# Substitutions in a minibinder against an Austropuccinia psidii protein

The target is a reverse transcriptase RNase H-like domain-containing protein from the myrtle rust fungus Austropuccinia psidii MF-1, and its sequence here may represent a single domain. The site combines helical faces, a short stretch of strand and adjoining loops. The binder has 67 residues and meets the site with two helices.

Target sequence: MTVERVKAFESLRQAWTTAPLLLIPDFKFPFKLYIDASGDGLGPALHQAQIINYKPVEEPICFISRQIKPTEARFGDSQMECLCLVWAFEKVSYFLERCVFEVITDCTSVKSLLNMKTLNRNMLRWQKAIQEYRGNMTIVHKIQMD

Starting binder sequence: SKEEAFMDILENAIFMGELIQQLQESMAKRAEEGQDEEEKESDRQLLMLLIRWLIQYLKMMIEILQQ

Predicted structure:
Amino acid sequence: MTVERVKAFESLRQAWTTAPLLLIPDFKFPFKLYIDASGDGLGPALHQAQIINYKPVEEPICFISRQIKPTEARFGDSQMECLCLVWAFEKVSYFLERCVFEVITDCTSVKSLLNMKTLNRNMLRWQKAIQEYRGNMTIVHKIQMD
Amino acid sequence: SKEEAFMDILENAIFMGELIQQLQESMAKRAEEGQDEEEKESDRQLLMLLIRWLIQYLKMMIEILQQ
């Protein structure tokens, strides 16, 4: 096999990947869902930690985002984080149904929602959506400097 | 082994096919319930991503068979 044919093969393989270069999921490994919400938008990221060549490697699988709707602009930081998690579930639940996964977020916001006794209609809807994944979800607290 | 690699990829491809079917069913339900254009575009982008990954799994299996 000539050097030109090897380079052509490798070039074709590269053409099948999009930029950015995202990890191809392997459903034998757990997922991590990073929650990122701001006053401007929701931007969660799905990662997977795989074992490659006997070493742990964590890479993003996909990024999704949307802008905040006008009706959502009045939400506080805690509500925005819960909204972000619920929206992320709506988009990536297909990856998560058969897998154990971690949610990387402010544990106070999501854990507080799950334990609240008095909820408005939105918070109750969010609580129910999150509870659907409670059996295979672990909530991991972000490091706080306070 | 070559056979083990093929089977691992096949299992991922089968699962990805199931995910694509589930996403299409969910998208149909959300369309009935009313969906804004940003949410529709997000669903389409996710569907395209899953399809690209399925194609990648299939190509990897074909490469193994051609060796």

All structures and binding outcomes are computer predictions of the interface, not measurements. Each trial modifies the template, meaning the best design so far, and is compared with it.

## Contacts from the Pro25 loop to the Lys91 helix

Trial 1 makes the substitution Y57A in helix 2, where binder Tyr57 lies against target Ile24 and hydrogen bonds to the backbone of target Pro25. The variant is predicted to behave as a compromised binder, and the template keeps Tyr57. The alanine variant cannot be placed reliably on the target. Losing both the ring and its hydroxyl probably removes an anchor on this loop.

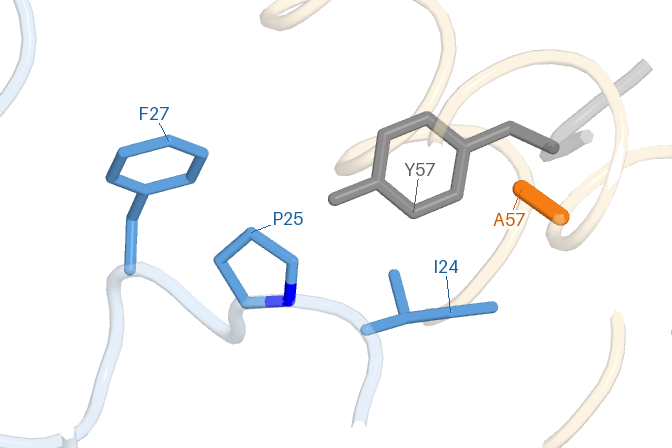
Y57A, with the old side chain in gray, the new one in orange, and target Ile24, Pro25 and Phe27 in blue. These views use one predicted model apiece and draw its polar contacts as dashes; the description keeps to bonds found in a majority of the models.

Trial 2 introduces L19A in helix 1, where binder Leu19 touches the target aromatics Phe27, Tyr94 and Phe95. Carrying L19A, the binder is predicted to bind better, and it becomes the template. The alanine touches only Tyr94, while binder Met16 gains contact with Phe95. Leucine may fit awkwardly among these rings, so that its removal lets neighboring residues settle.

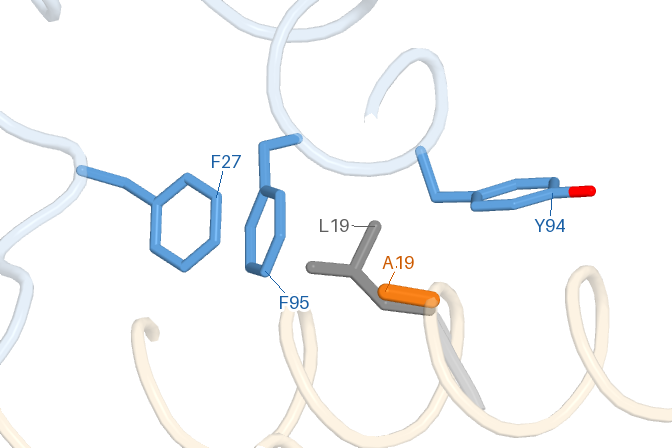
L19A beside target Phe27, Tyr94 and Phe95.

Trial 3 tests E39V in helix 2, replacing a glutamate that forms a salt bridge with target Lys91. For this variant, the computed strength of binding shrinks, and Glu39 stays. Valine only grazes Lys91, and binder Met16 loses contact with target Phe95. The likely cost is the charge pair, which a short nonpolar side chain cannot supply.

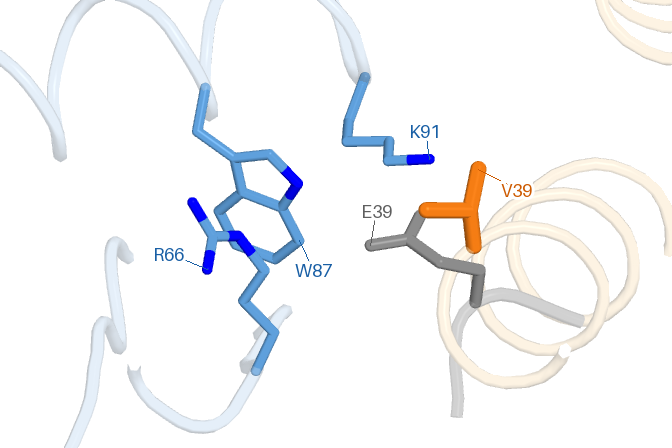
E39V with target Arg66, Trp87 and Lys91.

Trial 4 makes W53V in helix 2, where the tryptophan rests on target Pro25, Ile61 and Phe95. The substitution seems not to matter for predicted binding and is not carried forward. Valine retains only the Pro25 contact, but binder Leu49 now reaches Phe95 and binder Tyr57 leans on Pro25. These adjustments may compensate for the missing ring.

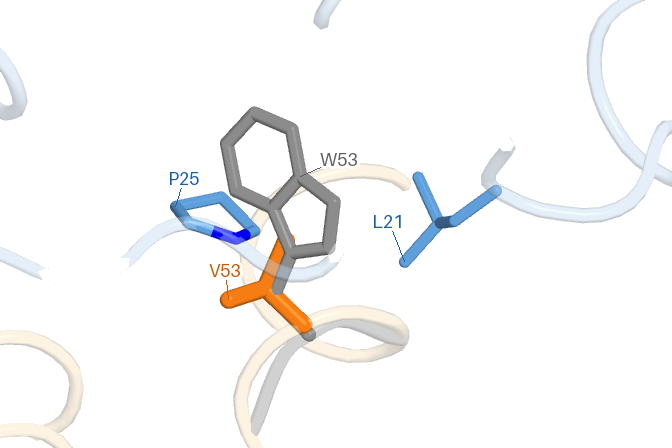
W53V near target Leu21 and Pro25, with the old binder overlaid on the new pose.

Trial 5 combines A19V and S26M in helix 1 with Y57F in helix 2. In the template, binder Ala19 touches target Tyr94, binder Ser26 hydrogen bonds to it, and binder Tyr57 engages target Ile24 and the Pro25 backbone. Grafting the set onto the template greatly loosens its modelled grip, and none is kept. No dependable pose emerges. Phenylalanine lacks the hydroxyl that bonds to Pro25, which is a plausible cause, but the effects of the three substitutions cannot be separated.

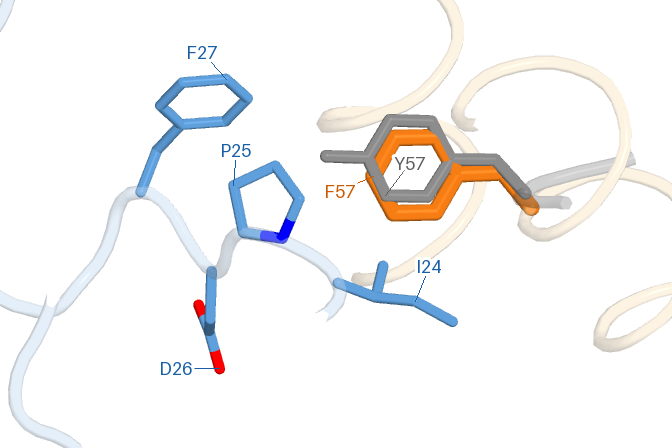
Y57F with target Ile24, Pro25, Asp26 and Phe27.

Trial 6 places N12W in helix 1. Binder Asn12 sits against target Asp26 and Phe27, hydrogen bonding to the former and to the backbone of the latter. In this mutant, predicted target binding is diminished, so Asn12 remains. The variant's position on the target is uncertain. A bulky indole probably cannot reproduce the close polar fit of the small amide.

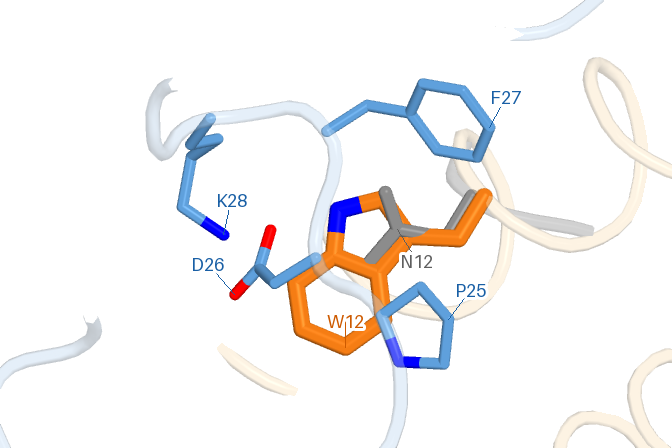
N12W overlaid on the earlier design's pose, with target Pro25, Asp26, Phe27 and Lys28.

## Helix 2 along the target strand and adjoining loops

Trial 7 tests E38S, where binder Glu38 lies against target Arg66 and hydrogen bonds to the backbone of target Gln67. The variant is predicted to behave as a binder equivalent to the template and is not adopted. Serine keeps the backbone bond and touches Gln67. Binder Glu39 gains packing against target Arg66 and Lys91, and binder Ser42 bonds to the backbone of target Ser65. The charge at position 38 therefore appears dispensable.

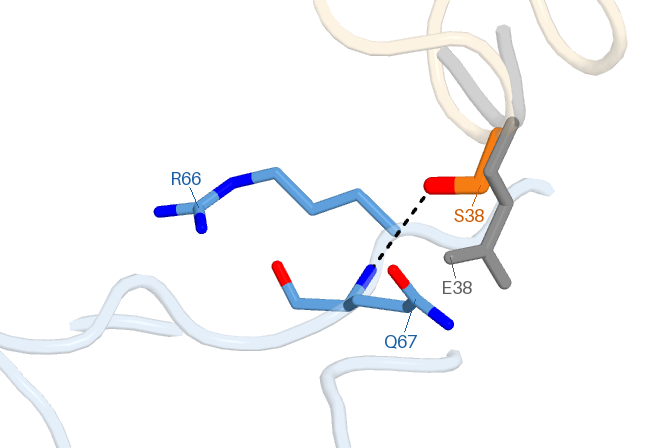
E38S by target Arg66 and Gln67, with the old binder overlaid on the new pose.

Trial 8 introduces S42V at a serine that only brushes target Lys91. Carrying S42V, the binder is expected to bind better than the template, and it takes that role. Valine nestles against target Ile64, Trp87 and Lys91. Binder Glu39 gains a salt bridge with target Arg66 and binder Leu46 reaches Ile64, although binder Met16 loses contact with target Phe95. Valine likely fills a largely nonpolar recess that the small, polar serine leaves open.

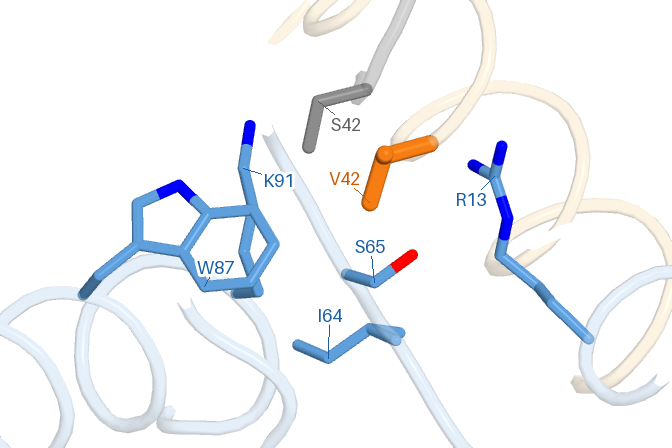
S42V among target Arg13, Ile64, Ser65, Trp87 and Lys91.

Trial 9 makes W53Y, at a tryptophan that now contacts target Leu21, Pro25, Ile61 and Phe95. For this variant, the predicted strength of binding grows, and Tyr53 enters the template. Tyrosine lies against target Leu21, Ile24, Pro25 and Ile61 and hydrogen bonds to the Ile61 backbone. Since valine roughly matches tryptophan here, the gain probably reflects the ring's fit and its well-placed hydroxyl more than bulk.

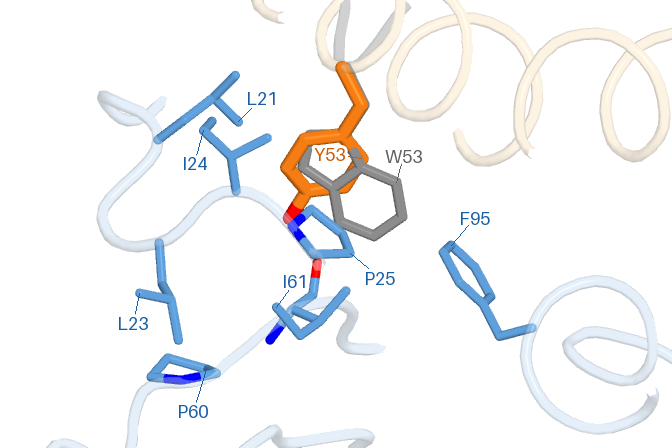
W53Y with target residues including Leu21, Ile24, Pro25, Ile61 and Phe95.

## Packing around Phe27, Cys62 and Tyr94

Trial 10 tests F15I in helix 1, where the phenylalanine touches target Phe27 and Arg98. The change seems to make little difference to computed binding, and Phe15 stays. Isoleucine keeps both partners, and binder Ser26 regains a hydrogen bond to target Tyr94. Nonpolar surface seems sufficient at position 15, whether aromatic or aliphatic.

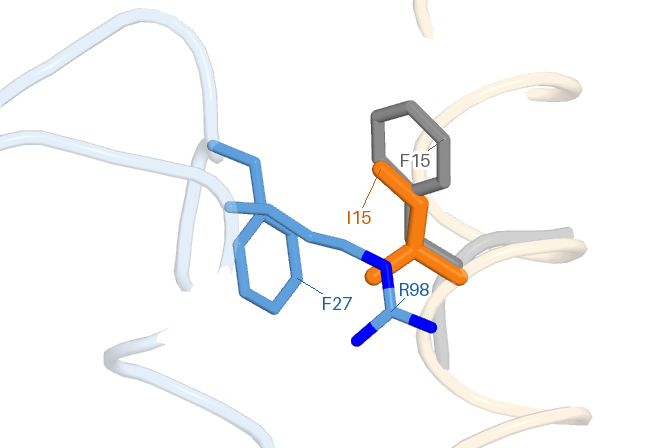
F15I beside target Phe27 and Arg98.

Trial 11 introduces L49Y in helix 2, where the leucine rests on target Cys62. Grafting L49Y onto the template leaves its predicted grip unchanged, and Leu49 is retained. Tyrosine keeps the Cys62 contact and adds a hydrogen bond to the backbone of target Phe63. That bond may only repay the cost of taking the hydroxyl out of water.

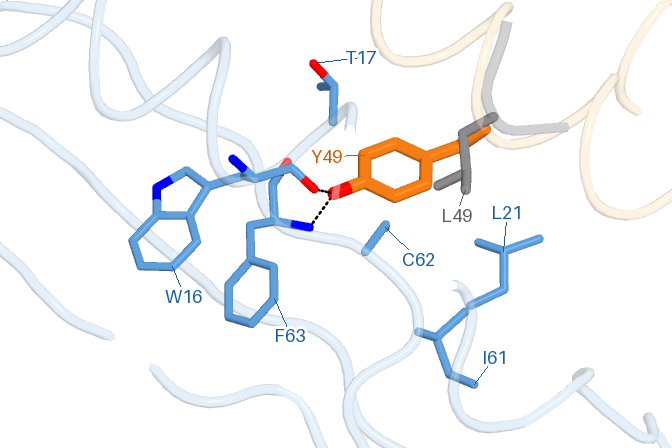
L49Y with target residues including Trp16, Ile61, Cys62 and Phe63.

Trial 12 combines Q22S and S26D in helix 1 with L50M in helix 2. Binder Gln22 skims target Tyr94, Glu97 and Arg98, binder Ser26 has no stable partner, and binder Leu50 touches target Phe95. In this mutant, modelled target binding is enhanced, and all three substitutions join the template. The new Ser22, Asp26 and Met50 each contact target Tyr94, with the aspartate also hydrogen bonding to it and the methionine retaining Phe95. Binder Arg30 gains a hydrogen bond to Tyr94, and binder Tyr53 reaches Phe95. Fuller enclosure of Tyr94 is a likely explanation, though no single substitution can be credited.

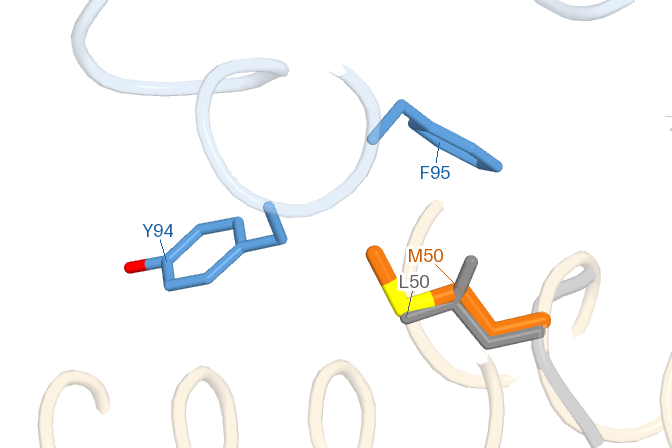
L50M beside target Tyr94 and Phe95.

## The flanks of the interface

Trial 13 makes E38G in helix 2, where the glutamate touches target Arg66 and Gln67 and bonds to the Gln67 backbone. The variant is predicted to behave much like the template and is set aside. Glycine has only a glancing contact with target Arg13, while binder Arg52 picks up target Thr18. Together with E38S, this suggests that the Glu38 side chain contributes little.

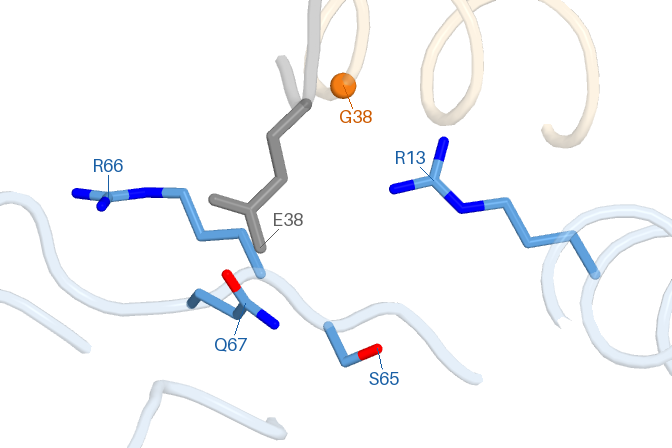
E38G near target Arg13, Ser65, Arg66 and Gln67.

Trial 14 tests R52H in helix 2. Binder Arg52 hydrogen bonds to the backbone of target Ala19 and lies against target Leu21. Carrying R52H, the binder is expected to bind like the template, which keeps Arg52. Histidine makes no lasting target contact. The arginine's interactions may be offset by the cost of immobilizing a long, well-hydrated side chain.

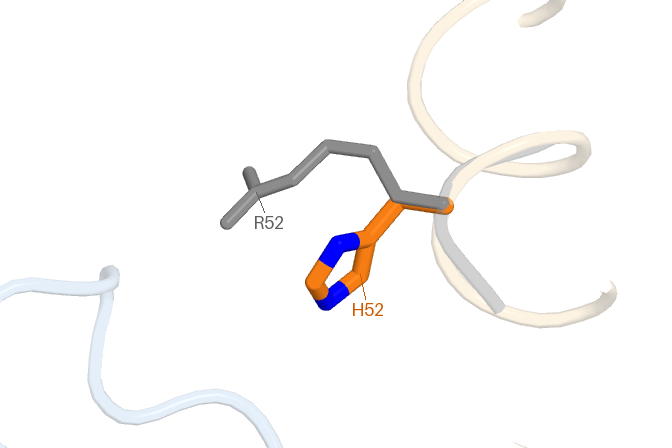
R52H, with the old binder overlaid on the new pose and no target residue close enough to draw.

Trial 15 introduces L49I, again replacing the helix 2 leucine that touches target Cys62. For this variant, the computed strength of binding persists, and the template is unchanged. Isoleucine makes only faint contact with target Trp16, Leu21, Ile61 and Cys62. With tyrosine also neutral, close packing at position 49 appears to matter little.

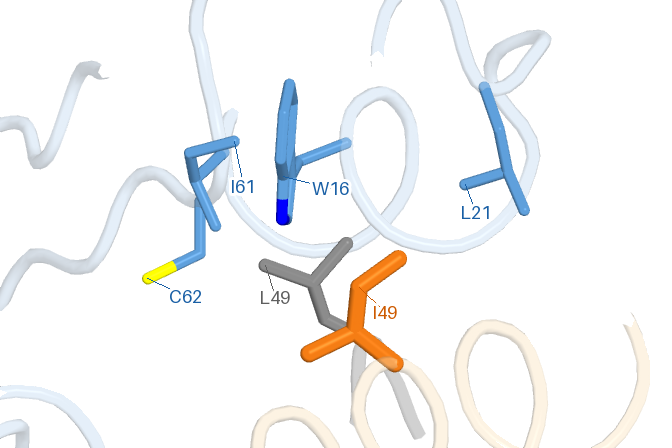
L49I with target Trp16, Leu21, Ile61 and Cys62.

Trial 16 combines N12I in helix 1 with E38H and E39A in helix 2. Binder Asn12 hydrogen bonds to target Asp26 and the Phe27 backbone, and binder Glu38 engages target Arg66 and Gln67. Binder Glu39 forms salt bridges with target Arg66 and Lys91 and a hydrogen bond with target Trp87. The combination seems to hurt predicted binding severely and is discarded. No trustworthy bound arrangement is obtained. The earlier single substitutions point to the polar groups lost at positions 12 and 39 more than to position 38, although this trial isolates none of them.

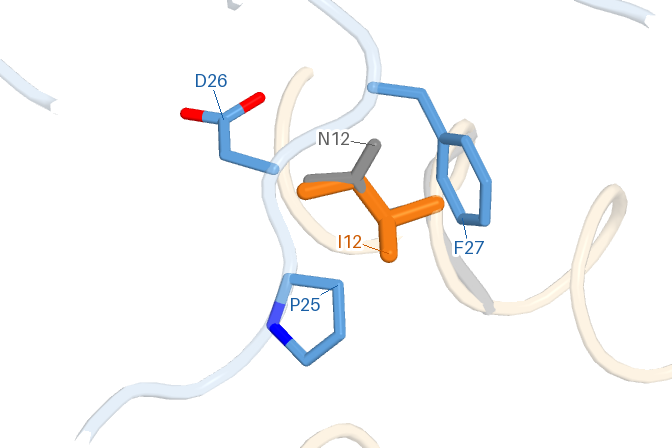
N12I overlaid on the earlier design's pose, with target Pro25, Asp26 and Phe27.

Trial 17 places A19K in helix 1, where the binder's alanine touches target Tyr94. Grafting A19K onto the template leaves its modelled grip about the same, and alanine stays. Lysine keeps the Tyr94 contact and forms a salt bridge with target Glu97. Binder Leu46 gains contact with Tyr94 as binder Met50 loses it. Unlike leucine, the flexible lysine may avoid crowding the aromatic rings by reaching toward Glu97, so size alone does not seem to govern this position.

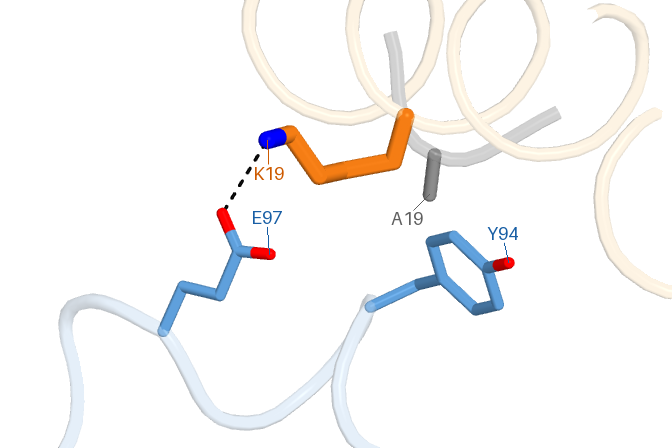
A19K beside target Tyr94 and Glu97.

## The interface as a whole

The best design is the template from trial 12, which carries L19A, Q22S, S26D, S42V, L50M and W53Y. It is predicted to bind far better than the starting design, and its interface is modelled with confidence.

Final binder sequence: SKEEAFMDILENAIFMGEAIQSLQEDMAKRAEEGQDEEEKEVDRQLLMLMIRYLIQYLKMMIEILQQ

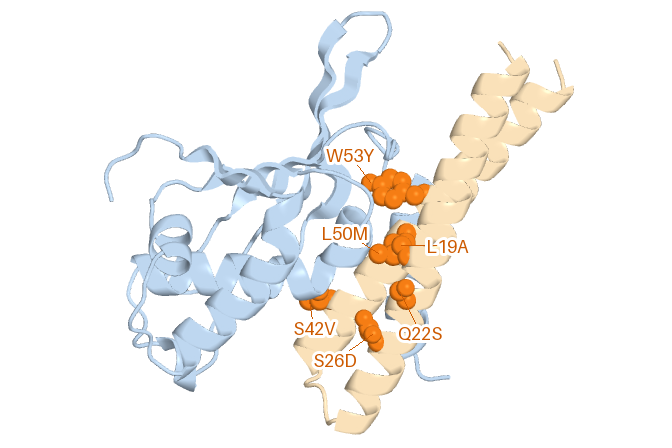
The final complex, with the target in pale blue, the binder in pale orange and the side chains that differ from the start as orange spheres.

The predictions favor a binder that surrounds a nonpolar center with precise polar anchors. On the target loop from Ile24 to Phe27, they favor a small amide at binder position 12 and a tyrosine at 57, both able to bond to exposed backbone. A tyrosine at 53 similarly pairs packing with a backbone bond to target Ile61. Near target Arg66, Trp87 and Lys91, the preferred residues are an acidic Glu39 and a compact, nonpolar Val42. Around target Tyr94 and Phe95, binder Ser22, Asp26 and Met50 are favored as a group, with alanine or lysine at 19.

Binder positions 15, 38, 49 and 52 tolerate the single substitutions tested, and an added hydrogen bond or salt bridge does not necessarily raise predicted affinity. The predictions argue against leucine at 19, against leaving the space at 42 underfilled, and against trading the polar groups of Asn12, Glu39 or Tyr57 for hydrophobic side chains.